Scientist: The surface this nanobody covers is a patch of helices and loops, rich in acidic side chains, on a polymerase nucleotidyl transferase domain-containing protein from Nitrobacteraceae.

The target is: MNSPDALAILRRSEPALRERGVLHAALFGSVARGENHSGSDVDIMVEIDPEARITIYDYVELKEYIANLFEGPVDVVNREGLKSYVAPAATADAVYAF

The starting nanobody is: DVQLVESGGGSVQAGGSLRLSCAASGKTSGLVAMGWFRQAPGKEREGVAAGRRYFGTTYYADSVKGRFTVSLDNAENTVYLQMNSLKPEDTALYYCAATDGPVTDPLEPEEYDYWGQGTQVTVSS

The two are predicted to dock like this:
Amino acid sequence: MNSPDALAILRRSEPALRERGVLHAALFGSVARGENHSGSDVDIMVEIDPEARITIYDYVELKEYIANLFEGPVDVVNREGLKSYVAPAATADAVYAF
Amino acid sequence: DVQLVESGGGSVQAGGSLRLSCAASGKTSGLVAMGWFRQAPGKEREGVAAGRRYFGTTYYADSVKGRFTVSLDNAENTVYLQMNSLKPEDTALYYCAATDGPVTDPLEPEEYDYWGQGTQVTVSS
Repeated sequence: MNSPDALAILRRSEPALRERGVLHAALFGSVARGENHSGSDVDIMVEIDPEARITIYDYVELKEYIANLFEGPVDVVNREGLKSYVAPAATADAVYAF
Repeated sequence: DVQLVESGGGSVQAGGSLRLSCAASGKTSGLVAMGWFRQAPGKEREGVAAGRRYFGTTYYADSVKGRFTVSLDNAENTVYLQMNSLKPEDTALYYCAATDGPVTDPLEPEEYDYWGQGTQVTVSS
């Protein structure tokens, strides 16, 4: 899946994702850079709304919801959970859907 | 699909209390809001109290503010309605409702996709 198609999926899903506690969503990794191949994961970074009251179980369900928007392998990460040495590279590549 | 089962209805004298429960089962992972609605004979179904699953925000009809409390247990997929200081005009069939779609007005019945069969609440004077 290429970057424009993945972004389109995320953008049209914005209302549903916001209802589930997502404040911002972005592509990163090889798909965001346009370096993906047919087996590449779609790497998605989410920023959880600070007003959301989601548990670890809710976050697992959110990841499944997002994965089901796509027909291929998806990896979802929480931006707040990135370690400080990983966050700069991930955010530098990010292409925000919203 | 989602199944909703209400419980806790019954008869009580004015000024009394009741606690309603509604358990959701099936494909519950997509639900974003749950709430309570009521219908008295000859009247339209109206919103009573509702909550957003992931934000903890609650909403109440003016007629029940301060007397009723809605709460959601996301881990058990259950919504509760604590009804205090009950009045005869609270007599109605109470329905639990839920939705997996975005919600603009949580007290609007048309925004909800899934409905229980209802539990009767009767408040005698």

Numbering runs sequentially along each chain, without an antibody scheme. How do they meet?

Colleague: Every structure and outcome here comes from computation rather than measurement. The binder's CDR1 lies against target E19 and R20, and its CDR3 reaches target P15 and E19. Its CDR2 sets two aromatic rings against the target and forms salt bridges with target E19 and E61.

Scientist: The first design changes R to K at position 52 and F to W at 55. Binder R52 pairs with target E19, while F55 rests against target E19, G21, D49, E51 and A52. What happens?

Colleague: It is a poorer predicted binder than the start, with no reliable placement on the target. Charge and aromatic character are preserved, so shape may matter at one or both positions.

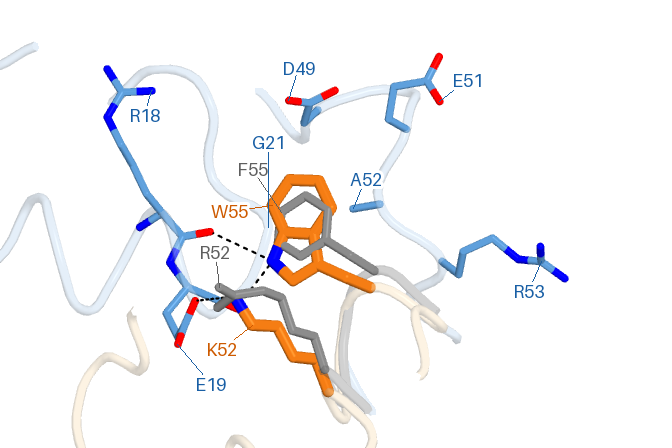
R to K at 52 and F to W at 55 near target E19, D49 and E51, with old side chains gray, new ones orange and target residues blue. Each close-up shows one of several predicted models, with close polar atoms joined by dashes; the text counts only contacts that most of the models share.

Scientist: What about Y to L at position 54 with P to G at 102? Binder Y54 touches target R20, I54 and D58, and its backbone bonds to that of target R53. Binder P102 meets target P15.

Colleague: That gives a poorer predicted binder, whose position is uncertain. Losing the aromatic ring or loosening CDR3 could be responsible.

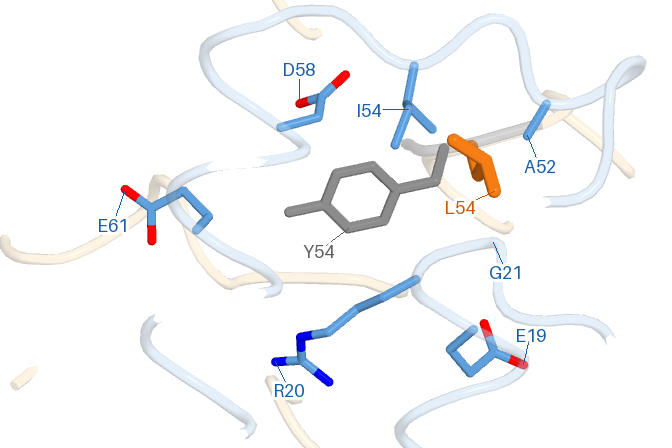
Y to L at 54 among target R20, I54 and D58.

Scientist: Take F to K at position 55 and D to Q at 100. Binder F55 covers the patch around target G21, and D100 only grazes target R20.

Colleague: The pair makes a poorer predicted binder, with no dependable pose. Lysine might seem suited to the nearby acids, but it may be a weak substitute for a flat ring.

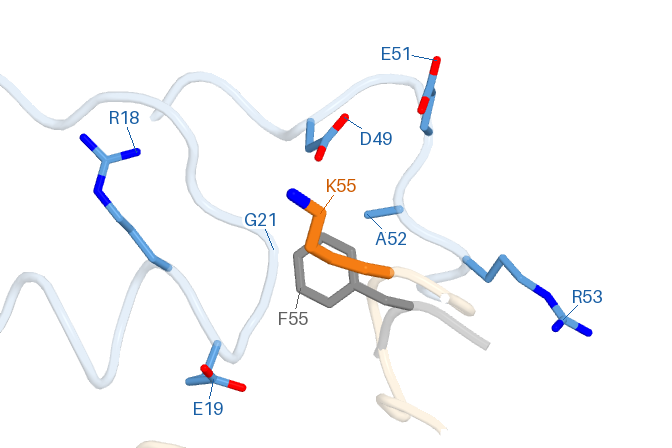
F to K at 55 beside target E19, G21, D49 and E51.

Scientist: And R to W at position 53 with Y to F at 54? Binder R53 forms the salt bridge to target E61, and Y54 lies against target R20, I54 and D58.

Colleague: This is a poorer predicted binder, and its contacts are unresolved. Trading a charge pair for a bulky ring could hurt, though the two changes cannot be separated here.

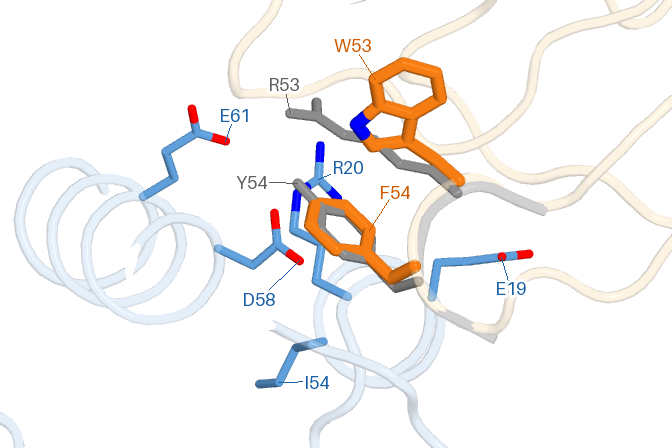
R to W at 53 and Y to F at 54, overlaid on the earlier pose near target R20, D58 and E61.

Scientist: Suppose the only change is Y to R at position 54, replacing the ring beside target R20 and D58.

Colleague: The result is a poorer predicted binder without a settled pose. Arginine could pair with target D58, but it probably suits target R20 and the nonpolar I54 less well than a ring does.

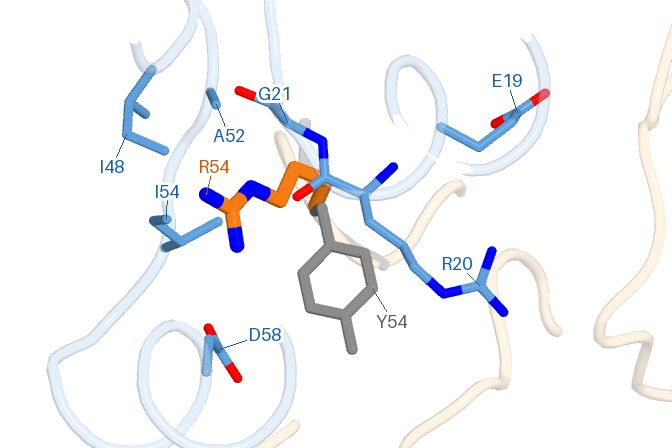
Y to R at 54, overlaid on the earlier pose among target R20, I54 and D58.

Scientist: How about S to I at position 29 and F to R at 55? Binder S29 just brushes target E61, while F55 contacts target D49, E51 and their neighbors.

Colleague: It comes out a poorer predicted binder, with no trustworthy placement. Positive charge may again fail to replace the ring's packing, though the isoleucine could contribute.

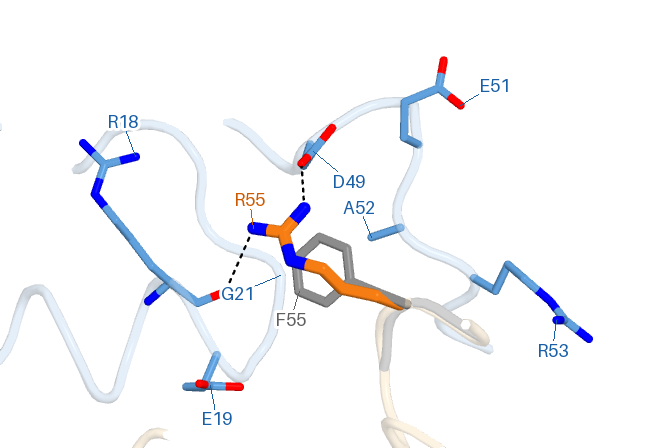
F to R at 55 near target E19, D49 and E51.

Scientist: In CDR3, consider D to E at position 100 and P to R at 102. The old residues lightly touch target R20 and rest on target P15, respectively.

Colleague: Together they yield a poorer predicted binder. No clear pose emerges to explain it, though proline's rigidity may help shape the loop.

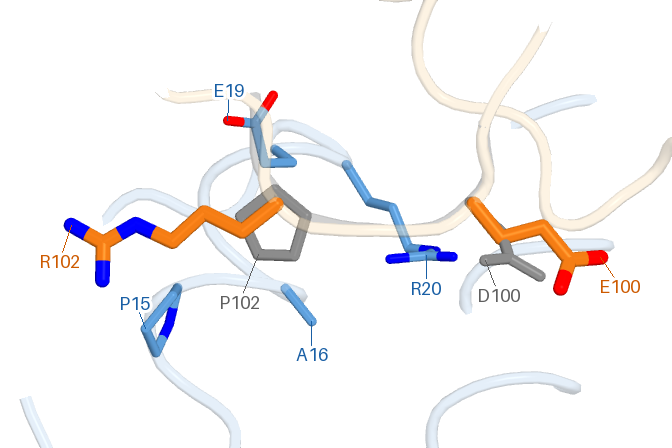
D to E at 100 and P to R at 102 beside target P15, E19 and R20.

Scientist: What of G to S at position 30 with P to I at 102? Binder G30 has a backbone hydrogen bond with target R20, and P102 sits against target P15.

Colleague: A poorer predicted binder results, with uncertain contacts. Glycine and proline both have unusual backbone preferences, so either change might reshape a loop.

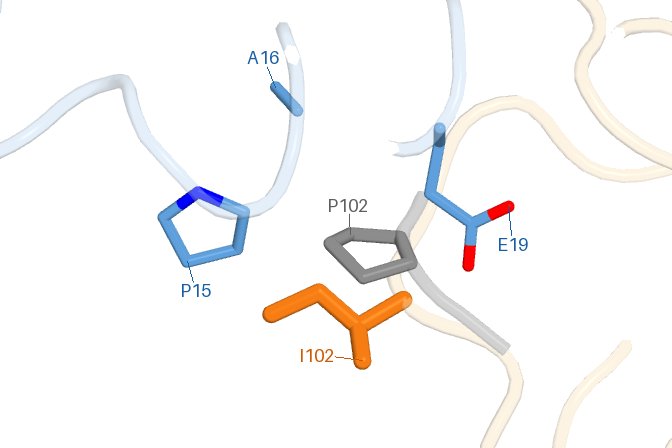
P to I at 102, overlaid on the earlier pose near target P15, A16 and E19.

Scientist: Now Y to L at position 54 and F to G at 55, the rings that meet the target around I54 and G21.

Colleague: This design is a poorer predicted binder and cannot be placed reliably. Removing both rings probably strips away much of CDR2's packing surface.

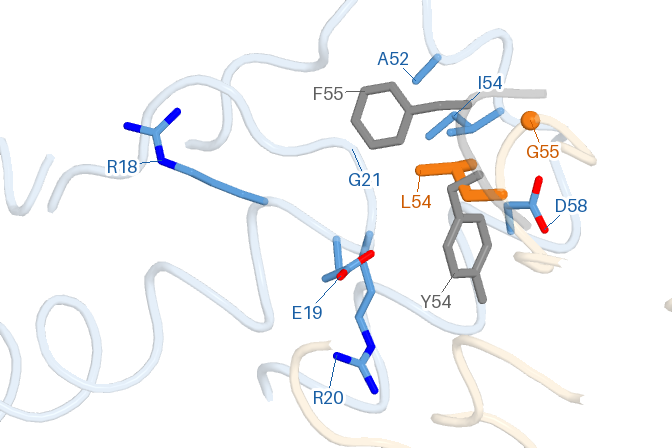
Y to L at 54 and F to G at 55 among target R20, G21, A52 and I54.

Scientist: And Y to Q at position 54 alone, where tyrosine meets target R20, I54 and D58?

Colleague: It too is a poorer predicted binder with no firm pose, so the start remains the incumbent. Glutamine can form hydrogen bonds, but lacks the broad face this site seems to prefer.

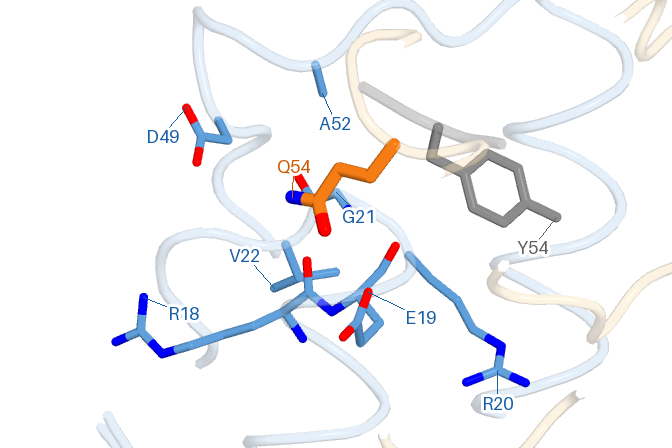
Y to Q at 54, overlaid on the earlier pose near target E19, R20 and A52.

Scientist: Take Y to F at position 54 with G to Y at 56. Binder Y54 has those same neighbors, and G56 has no steady contact with the target.

Colleague: This is a better predicted binder and becomes the incumbent. Binder F54 keeps the tyrosine's contacts, while Y56 lies against target R53 and D58 and hydrogen bonds to the latter. Binder N74 also gains packing and a hydrogen bond with target D58, and binder A75 meets target Y57. Binder F55 loses target E19, and P102 loses target P15. The wider footprint may explain the gain, but this design cannot apportion credit between the changes.

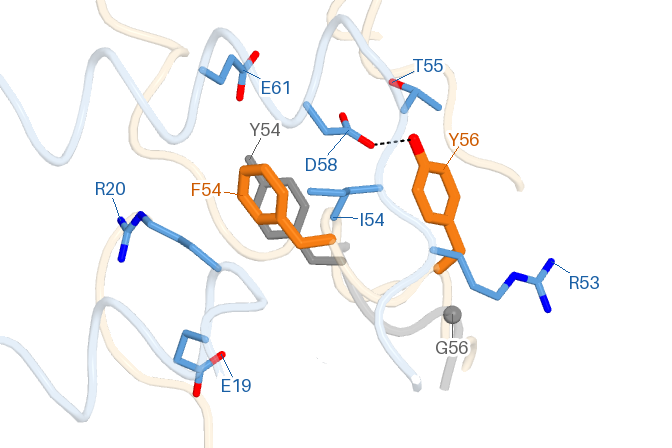
Y to F at 54 and G to Y at 56 beside target R20, R53, I54 and D58.

Scientist: From there, what about F to Y at position 54 and P to R at 102? Binder F54 contacts target R20, R53, I54 and D58, and P102 now only skims target E19.

Colleague: That is a far poorer predicted binder than the incumbent, with no credible pose. The restored hydroxyl, the replaced proline or both could be at fault.

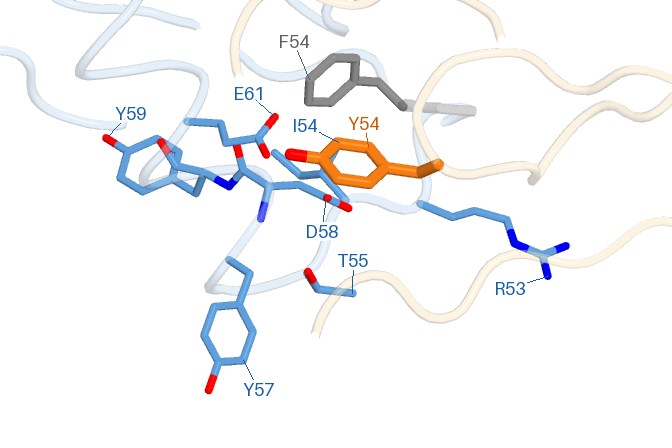
F to Y at 54, overlaid on the earlier pose near target R53, I54 and D58.

Scientist: What does S to R at position 29 do? The serine currently rests against target E61.

Colleague: It leaves an about equally good predicted binder, so the incumbent stays. Binder R29 forms a salt bridge with target E61, while binder R53 switches from that glutamate to target D58. Binder Y56 loses its hold on target D58, and P102 regains target P15. The gains and losses appear to cancel.

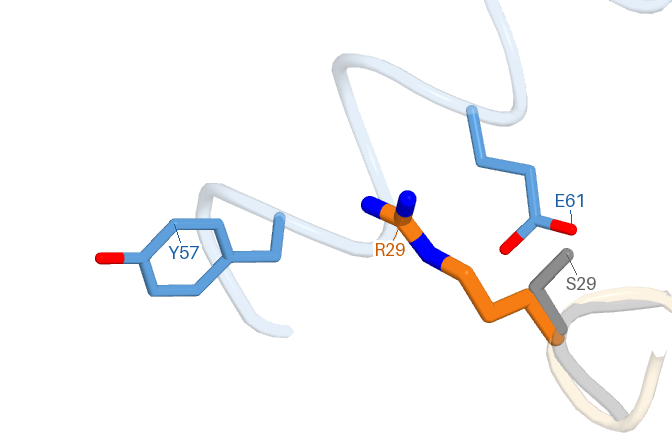
S to R at 29 near target Y57 and E61, with the old binder overlaid on the new pose.

Scientist: And F to E at position 54, replacing the ring against target R20, I54 and D58?

Colleague: Glutamate makes a far poorer predicted binder, with its placement unresolved. It removes the ring and likely brings negative charge too near target D58.

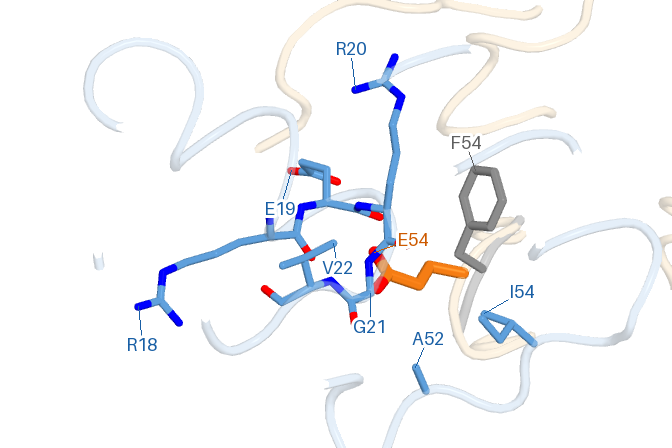
F to E at 54, overlaid on the earlier pose among target E19, R20 and I54.

Scientist: Consider G to W at position 30. The glycine's contact is its backbone hydrogen bond with target R20.

Colleague: The design is a far better predicted binder and takes over as incumbent. Binder W30 keeps that bond and lays its ring against target E64, Y65 and N68. Binder S29 gains a hydrogen bond to target E61, and P102 again meets target P15. Covering more helical surface probably drives the gain, outweighing the loss of binder R53's bridge to target E61 and Y56's contacts with target D58.

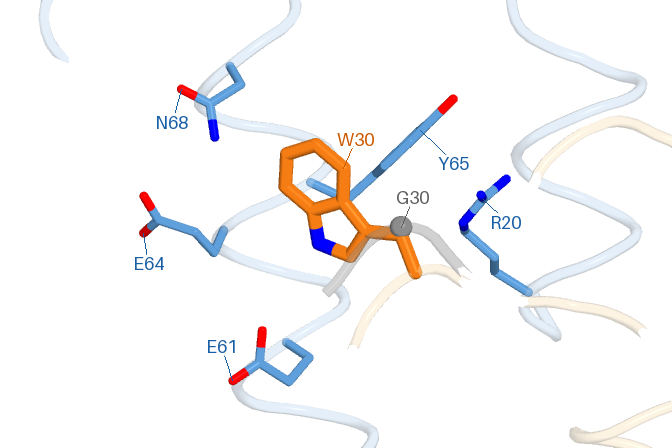
G to W at 30 beside target R20, E64, Y65 and N68.

Scientist: How about V to P at position 32 with Y to G at 56? Binder V32 touches target E19 and R20, and Y56 leans on target R53.

Colleague: Those changes produce a far poorer predicted binder that lacks a reliable pose. Proline may distort CDR1, and glycine removes a contacting ring, so either could account for it.

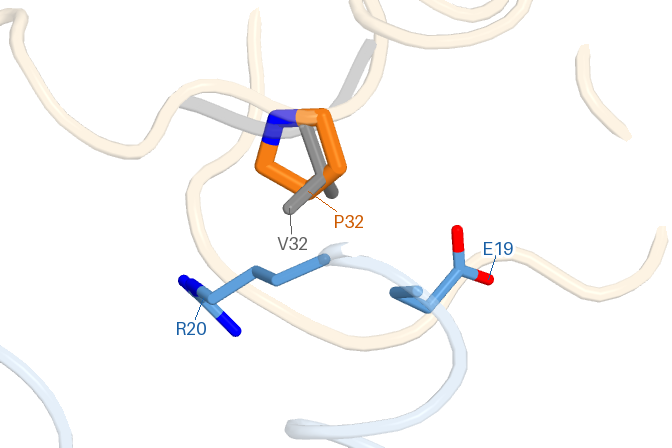
V to P at 32, overlaid on the earlier pose near target E19 and R20.

Scientist: Suppose F to Y at position 54 comes alone. In this incumbent, the ring touches target R20 and D58, and the backbone bonds to target R53.

Colleague: Tyrosine gives a poorer predicted binder. It keeps those contacts and adds target I54, but binder V103 loses its backbone hydrogen bond with target E19. The hydroxyl may shift the fit, although the contacts do not fully explain the result. Phenylalanine is favored, at least in this background.

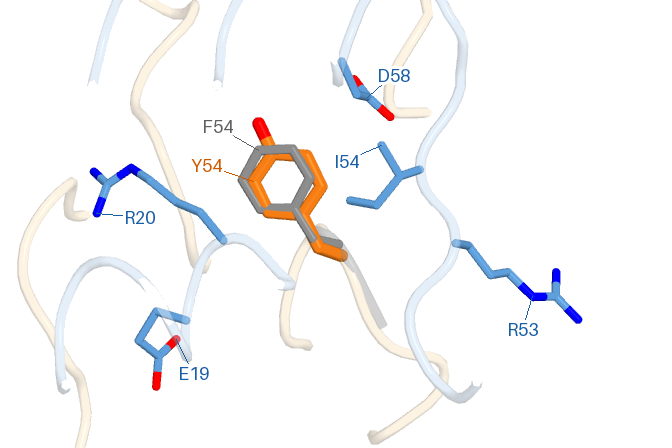
F to Y at 54 among target R20, R53, I54 and D58.

Scientist: What about S to R at position 29 with D to E at 100? Binder S29 touches and hydrogen bonds to target E61, and D100 now has a backbone hydrogen bond with target R20.

Colleague: The combination is a better predicted binder, and both changes are kept. Binder R29 forms salt bridges with target E61 and E64, E100 retains the backbone bond, and F55 regains target E19. Arginine makes little difference in the earlier design, so perhaps it helps once binder R53 no longer claims target E61. The glutamate's share cannot be separated, however.

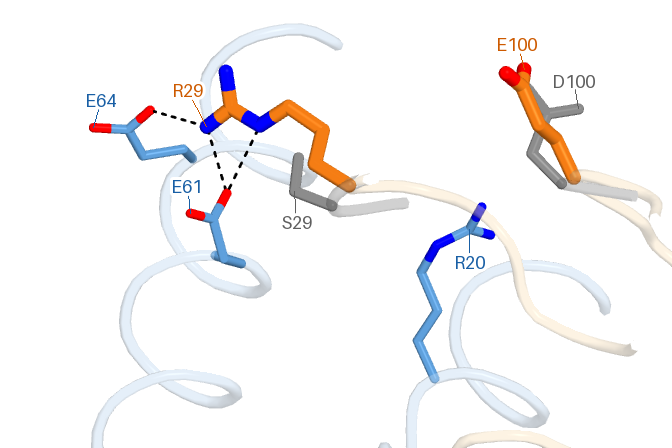
S to R at 29 and D to E at 100 beside target R20, E61 and E64.

Scientist: Which design is best overall?

Colleague: That one, a far better predicted binder than the start, with a confidently modelled interface. It carries S to R at position 29, G to W at 30, Y to F at 54, G to Y at 56 and D to E at 100.

Its sequence is: DVQLVESGGGSVQAGGSLRLSCAASGKTRWLVAMGWFRQAPGKEREGVAAGRRFFYTTYYADSVKGRFTVSLDNAENTVYLQMNSLKPEDTALYYCAATEGPVTDPLEPEEYDYWGQGTQVTVSS

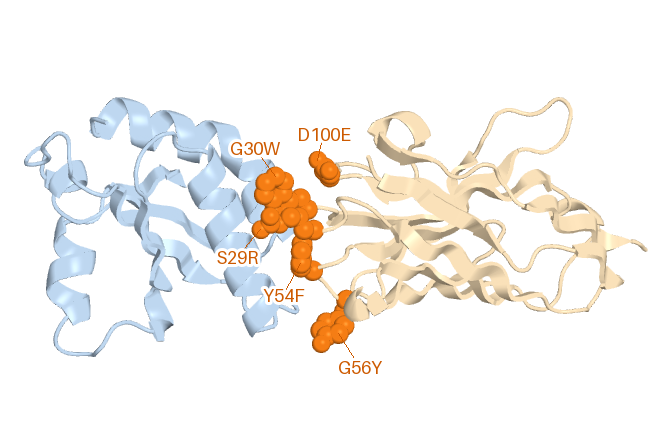
The whole final complex, with the target pale blue, the binder pale orange and side chains that differ from the start as orange spheres.

Scientist: So what does this target want from a binder?

Colleague: The predictions favor aromatic packing, despite the acidic surface. The clearest cases are tryptophan at binder position 30, against target Y65 and N68, and phenylalanine at 54, against target R20, I54 and D58. Binder F55 covers the target loops around G21 and A52, and Y56 meets target R53, though the evidence for those rings comes from paired changes.

Around them, the favored design places arginines where they reach acids, with binder R29 at target E61 and E64 and binder R52 at target E19. Binder V32 and P102 supply compact nonpolar contacts, and backbone hydrogen bonds tie binder positions 30 and 100 to target R20, 54 to target R53, and 103 to target E19.

The predictions disfavor arginine, glutamine and glutamate at binder position 54, and even tyrosine trails phenylalanine. Every design replacing binder F55 or P102 is also a poorer predicted binder, always alongside another change, so keeping both is the cautious choice.